The target is a DUF4369 domain-containing protein.

Target sequence: MKRLLLIAFLMVQASLYAQKDCEFSSNFKDSIGTYKETKQKIIYEKVFAGSSSNIFFSLINADGTPVLNFQNIQKSKDFIKATCFDSTSKIYLQLENGKIMTMIISEEGNCGSTVLDQTTGASVRITSANFLFMKNSIEELKKSPISFVRIKYASEMVDYIMKREIVSELSNETSYPQNFFIDHLKCIEE

Starting binder sequence: MLTEEERAEARFFLRARLNIAVNLYYLALSEEEAERLFGSGEEAEERFEELLEALVEYVDENPEETDFSALVIRRLNEEIRKVFQ

In silico complex, binder last:
Amino acid sequence: MKRLLLIAFLMVQASLYAQKDCEFSSNFKDSIGTYKETKQKIIYEKVFAGSSSNIFFSLINADGTPVLNFQNIQKSKDFIKATCFDSTSKIYLQLENGKIMTMIISEEGNCGSTVLDQTTGASVRITSANFLFMKNSIEELKKSPISFVRIKYASEMVDYIMKREIVSELSNETSYPQNFFIDHLKCIEE
Amino acid sequence: MLTEEERAEARFFLRARLNIAVNLYYLALSEEEAERLFGSGEEAEERFEELLEALVEYVDENPEETDFSALVIRRLNEEIRKVFQ
Repeated sequence: MKRLLLIAFLMVQASLYAQKDCEFSSNFKDSIGTYKETKQKIIYEKVFAGSSSNIFFSLINADGTPVLNFQNIQKSKDFIKATCFDSTSKIYLQLENGKIMTMIISEEGNCGSTVLDQTTGASVRITSANFLFMKNSIEELKKSPISFVRIKYASEMVDYIMKREIVSELSNETSYPQNFFIDHLKCIEE
Repeated sequence: MLTEEERAEARFFLRARLNIAVNLYYLALSEEEAERLFGSGEEAEERFEELLEALVEYVDENPEETDFSALVIRRLNEEIRKVFQ
């Protein structure tokens, strides 16, 4: 009796210790539905010669529909080539266990926008797109870290190697790209 | 012109897109620049709702506008130009 209760208690405790606190950049409900979005996390950062490029992921539950949000911020005093998505765009996620999960863009596509930072004279280009999970991919993404992300943009395909940890040179924020889905998918389950 | 239902639906998704963009600009700009653009405390909440209602009115007047992410970014770029001129 006591050993069975102890085993059940330890299993519950182990599950609780595996969870991380959920952080939301948006969490609201109205007559239309419930919307949750996790805090944007850096997945990729390149800083070189006064220019920078960051990719952020966040997870969305829009009234029961799970979505991956992609954002790219590029800063440079030089010309920034537009990075565009189109209706054929995809994200491929390679898991450490060798499986590949495919995500499909949920919109027609876009080339983002550019704004001039008047204080520094640098251009800031922001590109954003939403991607849908394929059937059963969420369960697989909870089980394994990702090793790389391949993004099919409108005119090219680019691979991004996932680091275990990034400490941003720009914000000093820390992120864990390999564990992004393991850490955050639970936050949009309801 | 949108129906009341369509307007409520547009507001829901525009709020989501505006939240995303505001947070991203907080990451892209210095804290001081972001506070100048969006305000702080209660002012920031009021400014956010003003921007949201302006976006809803725009979509009401321009029902062909279906790319809310692009719309929100264009609107924020206009606000940046006003604040930092």

All structures and binding changes described here are computed predictions, not measurements.

## Variant 1

Tyr25Thr with Ile73Val leaves the binder's predicted hold far looser than that of the starting design, which is the first reference. In the reference, binder Tyr25 rests against target Ile126, and binder Ile73 against target Ser113. The variant cannot be placed reliably on the target. Both edits shrink a contacting side chain, so lost packing is plausible, but their effects cannot be separated.

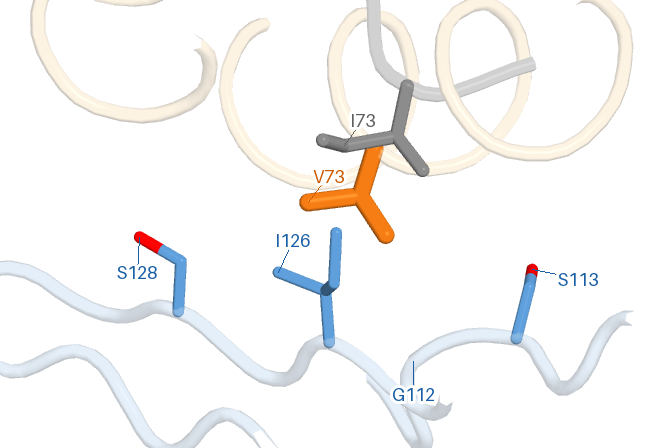
Ile73Val beside target Ser113 and Ile126, with the old side chain gray, the new one orange and target residues blue. In every panel, a dashed line is a polar contact in that particular model; a bond that most other predictions lack is treated as absent in the text.

## Variant 2

For Ala28Asp, predicted binding is far lower. Binder Ala28 touches target Ile73 and hydrogen-bonds through its backbone to target Lys75. Aspartate yields no dependable binding mode, perhaps because a charge is costly to bury against isoleucine.

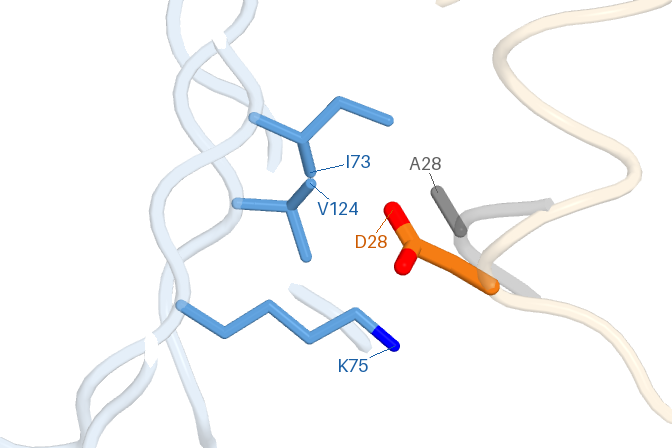
Ala28Asp overlaid on the reference pose, with target Ile73, Lys75 and Val124.

## Variant 3

Modelling places Glu9Gln with Ala16Leu far below the reference. Binder Glu9 only grazes target Ile32, whereas Ala16 fits against target Phe28 and Tyr35. Leucine may crowd those rings, although the edits come together and the variant's placement is uncertain.

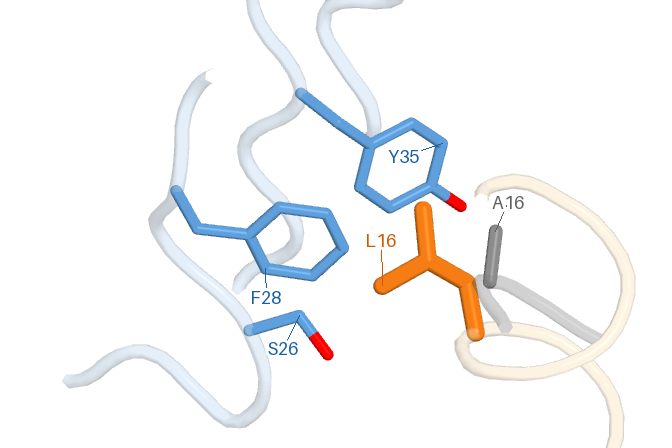
Ala16Leu with target Ser26, Phe28 and Tyr35.

## Variant 4

Predicted affinity for the Leu29Asp variant drops sharply. Leu29 lies in a binder loop with no consistent target contact, and the variant has no trustworthy pose, so the contacts do not explain the loss.

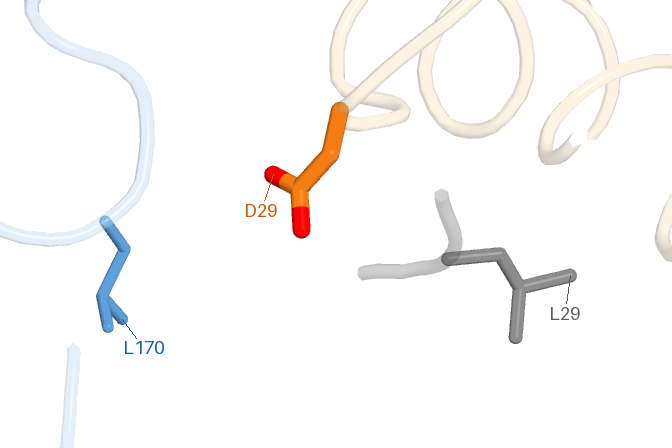
Leu29Asp overlaid on the reference pose, with target Leu170.

## Variant 5

With Ala8Arg and Leu24Phe, engagement with the target is expected to fade greatly. On the binder's first helix, Ala8 meets target Ile32, and Leu24 meets target Gln71 and Ile73. No clear complex emerges after the edits, and either larger side chain could be obstructing the fit.

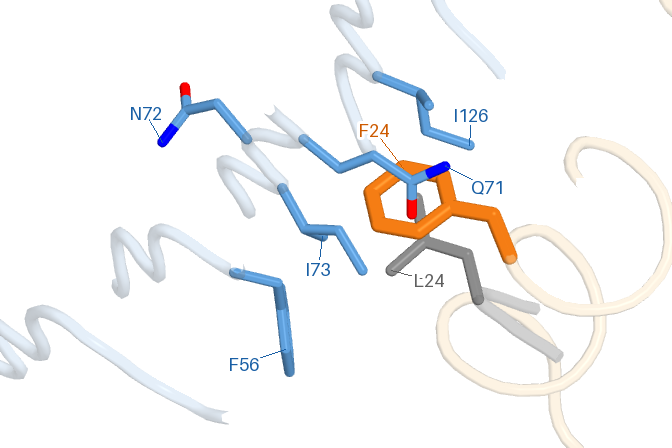
Leu24Phe with target Phe56, Gln71, Ile73 and Ile126.

## Variant 6

With Arg15Leu in place, the binder is predicted to underperform the reference. Binder Arg15 lies against target Phe28, while the leucine variant has no settled position. Arginine's long chain and flat, charged tip may suit an aromatic ring better than a short, branched group.

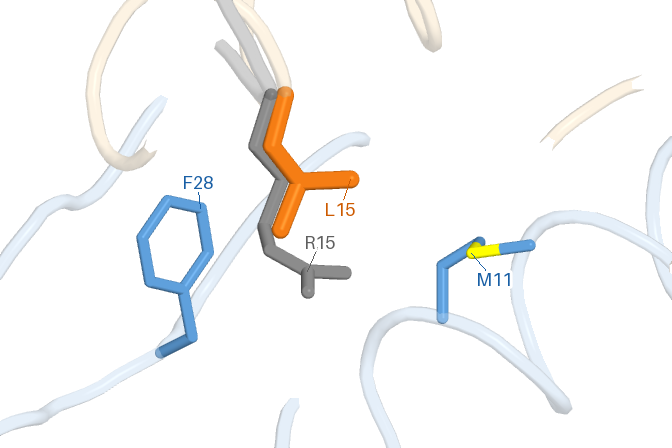
Arg15Leu with target Met11 and Phe28.

## Variant 7

Arg15Trp with Arg17Val leaves the modelled grip far looser, with no reliable pose. The edits replace the arginine on target Phe28 and another that just brushes target Tyr35 and Asn130. The result fits a preference for Arg15, though Arg17Val may contribute.

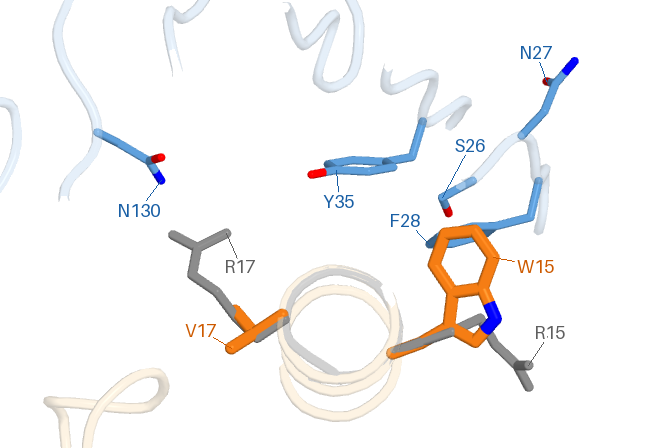
Arg15Trp and Arg17Val overlaid on the reference pose, with target Phe28, Tyr35 and Asn130.

## Variant 8

For Leu29Tyr with Asp67Pro, computed binding is far lower. Both sit in binder loops: Leu29 has no lasting partner, and Asp67 only skims target Gly109 and Asn110. The new arrangement is unresolved, and these sparse contacts offer no explanation.

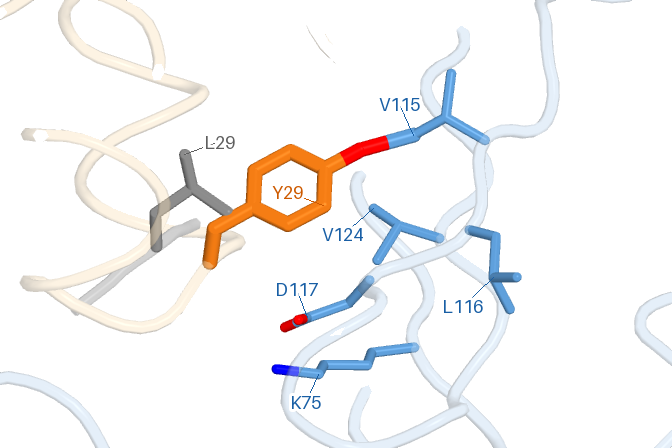
Leu29Tyr with target Lys75, Val115, Asp117 and Val124.

## Variant 9

Modelling puts Leu24Ile with Ala28Phe about level with the reference, which remains the starting design. Binder Ile24 keeps target Gln71 and Ile73 and adds Ile126. Binder Phe28 gives up alanine's contacts with target Ile73 and Lys75 to lie against Val115, Val124 and Ile126. The new hydrophobic packing may offset what is lost.

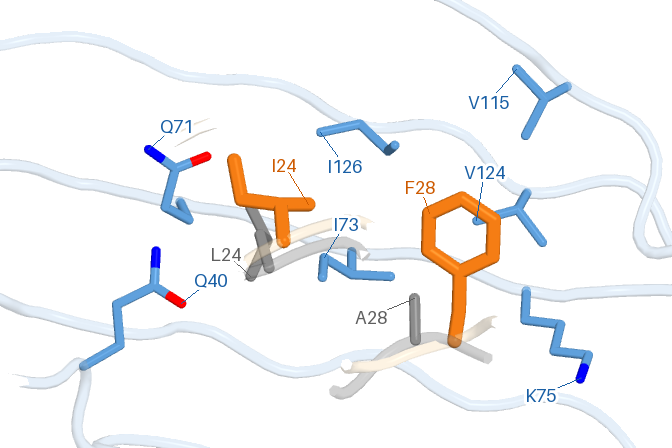
Leu24Ile and Ala28Phe with target Gln71, Ile73, Val115, Val124 and Ile126.

## Variant 10

Predicted affinity for Ile20Arg with Leu24Ala rises greatly, and this variant becomes the reference. Binder Ile20 simply leans on target Glu37. Arg20 forms a salt bridge with it, hydrogen-bonds to target Tyr35 and Asn69, and touches Gln71. Binder Ala24 leaves target Gln71, keeps Ile73 and gains Ile126. Elsewhere, the backbone of binder Ser30 gains a hydrogen bond to target Asp117.

A positive partner for the glutamate is an attractive explanation, and alanine may make room for it, but neither edit is tested alone.

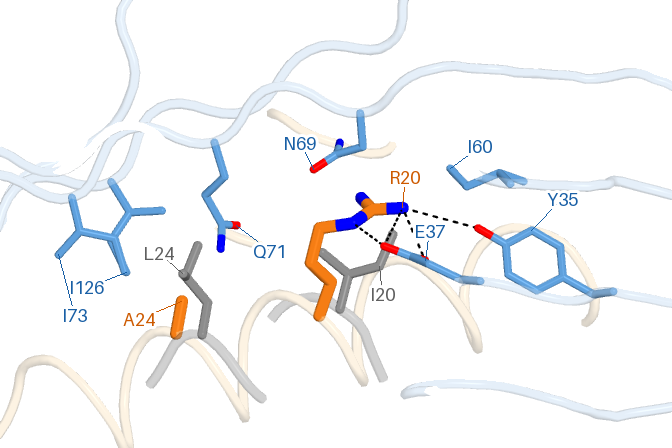
Ile20Arg and Leu24Ala with target Tyr35, Glu37, Asn69, Gln71 and Ile126.

## Variant 11

With Leu29Tyr and Phe84Arg, engagement is expected to fade. Binder Leu29 now contacts target Asp117, as does the tyrosine replacing it. On the fourth helix, Arg84 keeps phenylalanine's contact with target Gln118 and adds a hydrogen bond to the backbone of target Leu116. However, binder Ser30 loses its hydrogen bonds to Asp117, and binder Glu33 its packing there, which may outweigh the gain.

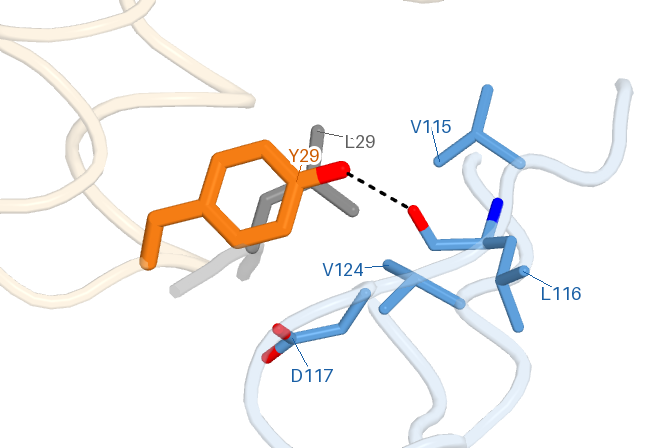
Leu29Tyr with target Val115, Leu116, Asp117 and Val124.

## Variant 12

With Arg20Glu and Ala24Leu in place, the binder is predicted to fall short of the reference. Binder Glu20 still hydrogen-bonds to target Tyr35, but the salt bridge to Glu37 gives way to two neighbouring negative charges. Binder Leu24 regains contact with target Gln71. Repulsion is a likely cause, though the added bulk at position 24 may also matter.

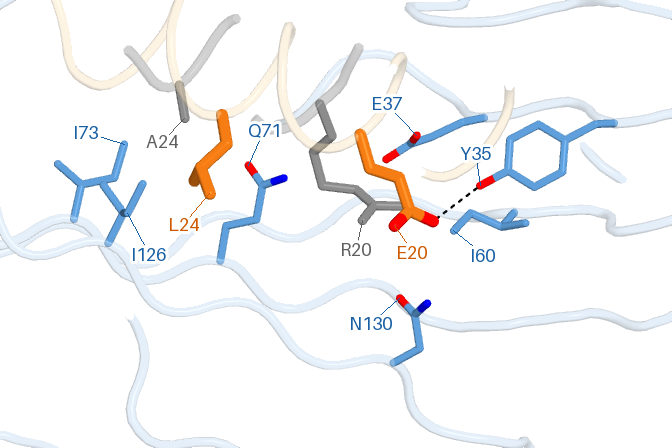
Arg20Glu and Ala24Leu with target Tyr35, Glu37, Gln71 and Ile73.

## Variant 13

Ala24Ser with Leu29Val leaves the predicted hold tighter, and both edits pass into the new reference. Binder Ser24 hydrogen-bonds to target Gln71 and stays against Ile126. It loses target Ile73, which binder Leu27 picks up. Binder Val29 keeps the contact with target Asp117, while Arg20 loses its hydrogen bond to target Asn69. A small hydroxyl plausibly suits the glutamine's amide, but valine's share is unknown.

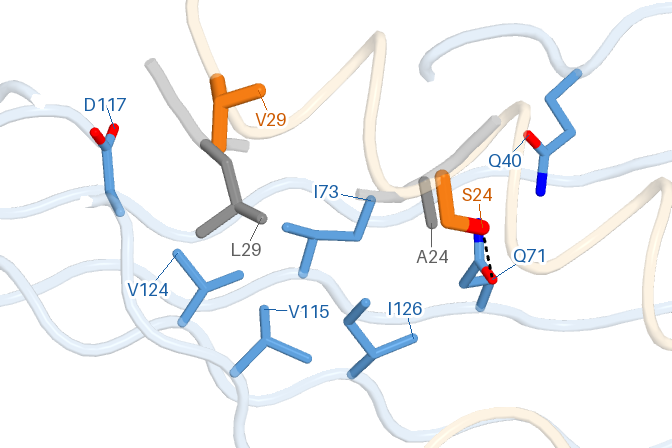
Ala24Ser and Leu29Val with target Gln71, Ile73, Asp117 and Ile126.

## Variant 14

For Phe12Thr with Ser24His, modelled binding is far lower, and no convincing complex forms. In the reference, binder Phe12 spreads across target Phe28, Asp30 and the stretch from Ile32 to Tyr35. Threonine probably covers less of that surface, and histidine may not fit where Ser24 bonds to target Gln71.

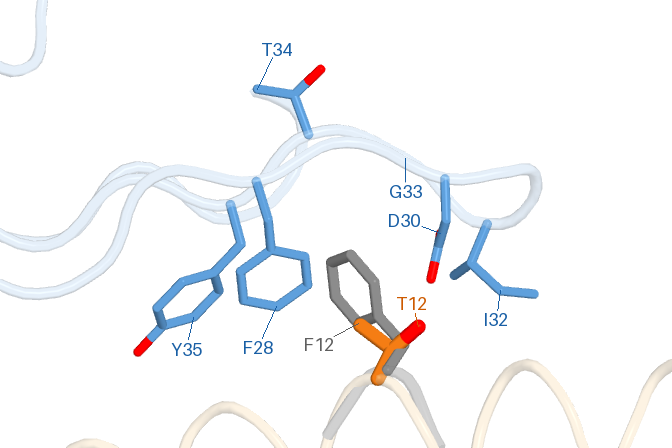
Phe12Thr overlaid on the reference pose, with target Phe28, Ile32 and Tyr35.

## Variant 15

Modelling ranks Phe12Ile with Phe84Gln roughly level with the reference, and neither edit is kept. Binder Ile12 reaches only target Phe28, but binder Phe13 now meets target Tyr35. Binder Gln84 stays against target Gln118 and adds hydrogen bonds with it and the Leu116 backbone. These gains may compensate for the smaller side chain at position 12, where a ring appears dispensable in this pairing.

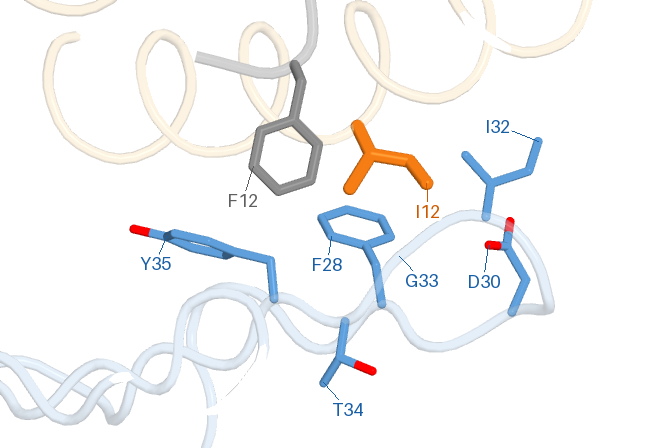
Phe12Ile with target Phe28, Asp30, Ile32 and Tyr35.

## Variant 16

Predicted affinity for the Ile73Ala variant goes up, making it the reference. Binder Ile73 presses on target Ser113, which alanine scarcely reaches. Further along the fourth helix, Ile80 shifts from target Gln118 to Val115. Removing bulk beside a polar serine may let the helix settle into that more hydrophobic pairing. This also casts suspicion on Tyr25Thr in variant 1, though the background and the replacement at position 73 differ.

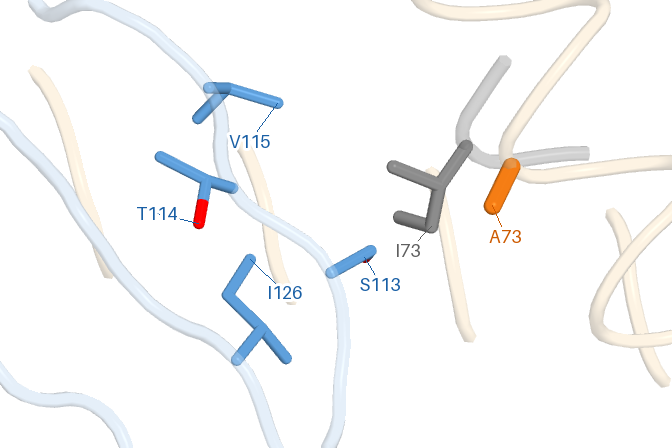
Ile73Ala with target Ser113, Thr114, Val115 and Ile126.

## The final design

Variant 16 is the best overall, with far stronger predicted binding than the start and a confidently modelled interface. Relative to the start, it carries Ile20Arg, Leu24Ser, Leu29Val and Ile73Ala.

Final binder sequence: MLTEEERAEARFFLRARLNRAVNSYYLAVSEEEAERLFGSGEEAEERFEELLEALVEYVDENPEETDFSALVARRLNEEIRKVFQ

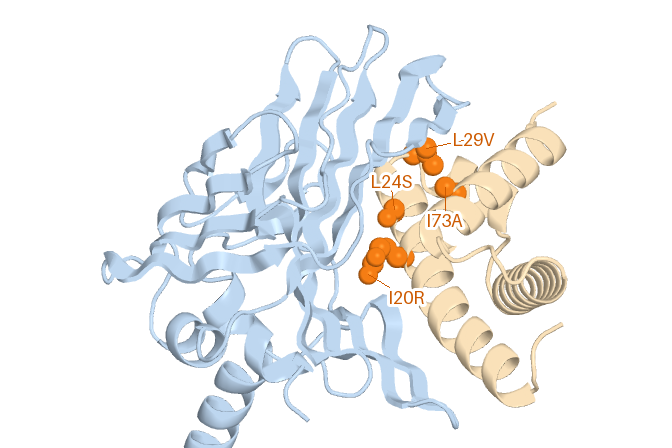
The final complex, with the target pale blue, the binder pale orange and side chains that differ from the start as orange spheres.

## What the target wants

The predictions favor a first helix lying across the target's strands, with a polar centre. Binder position 20 does best as arginine, paired with target Glu37 and Tyr35, and position 24 as a small residue, particularly serine bonded to target Gln71. Both preferences rest on paired edits.

Packing flanks this centre. Around target Phe28, Ile32 and Tyr35, the favored binder keeps Ala8, Ala16, Arg15 and a hydrophobic residue at position 12. On the other side, binder Tyr25 and Ile80 cover target Val115, and Leu27 covers target Phe56 and Ile73. Binder position 29 suits valine or leucine, and position 73 favors alanine over isoleucine.

Single edits argue against aspartate at binder positions 28 and 29 and leucine at 15. Paired edits warn, less certainly, against a negative charge at 20, rings at 24 or 29, extra bulk at 8 or 16, and threonine at 12 or 25.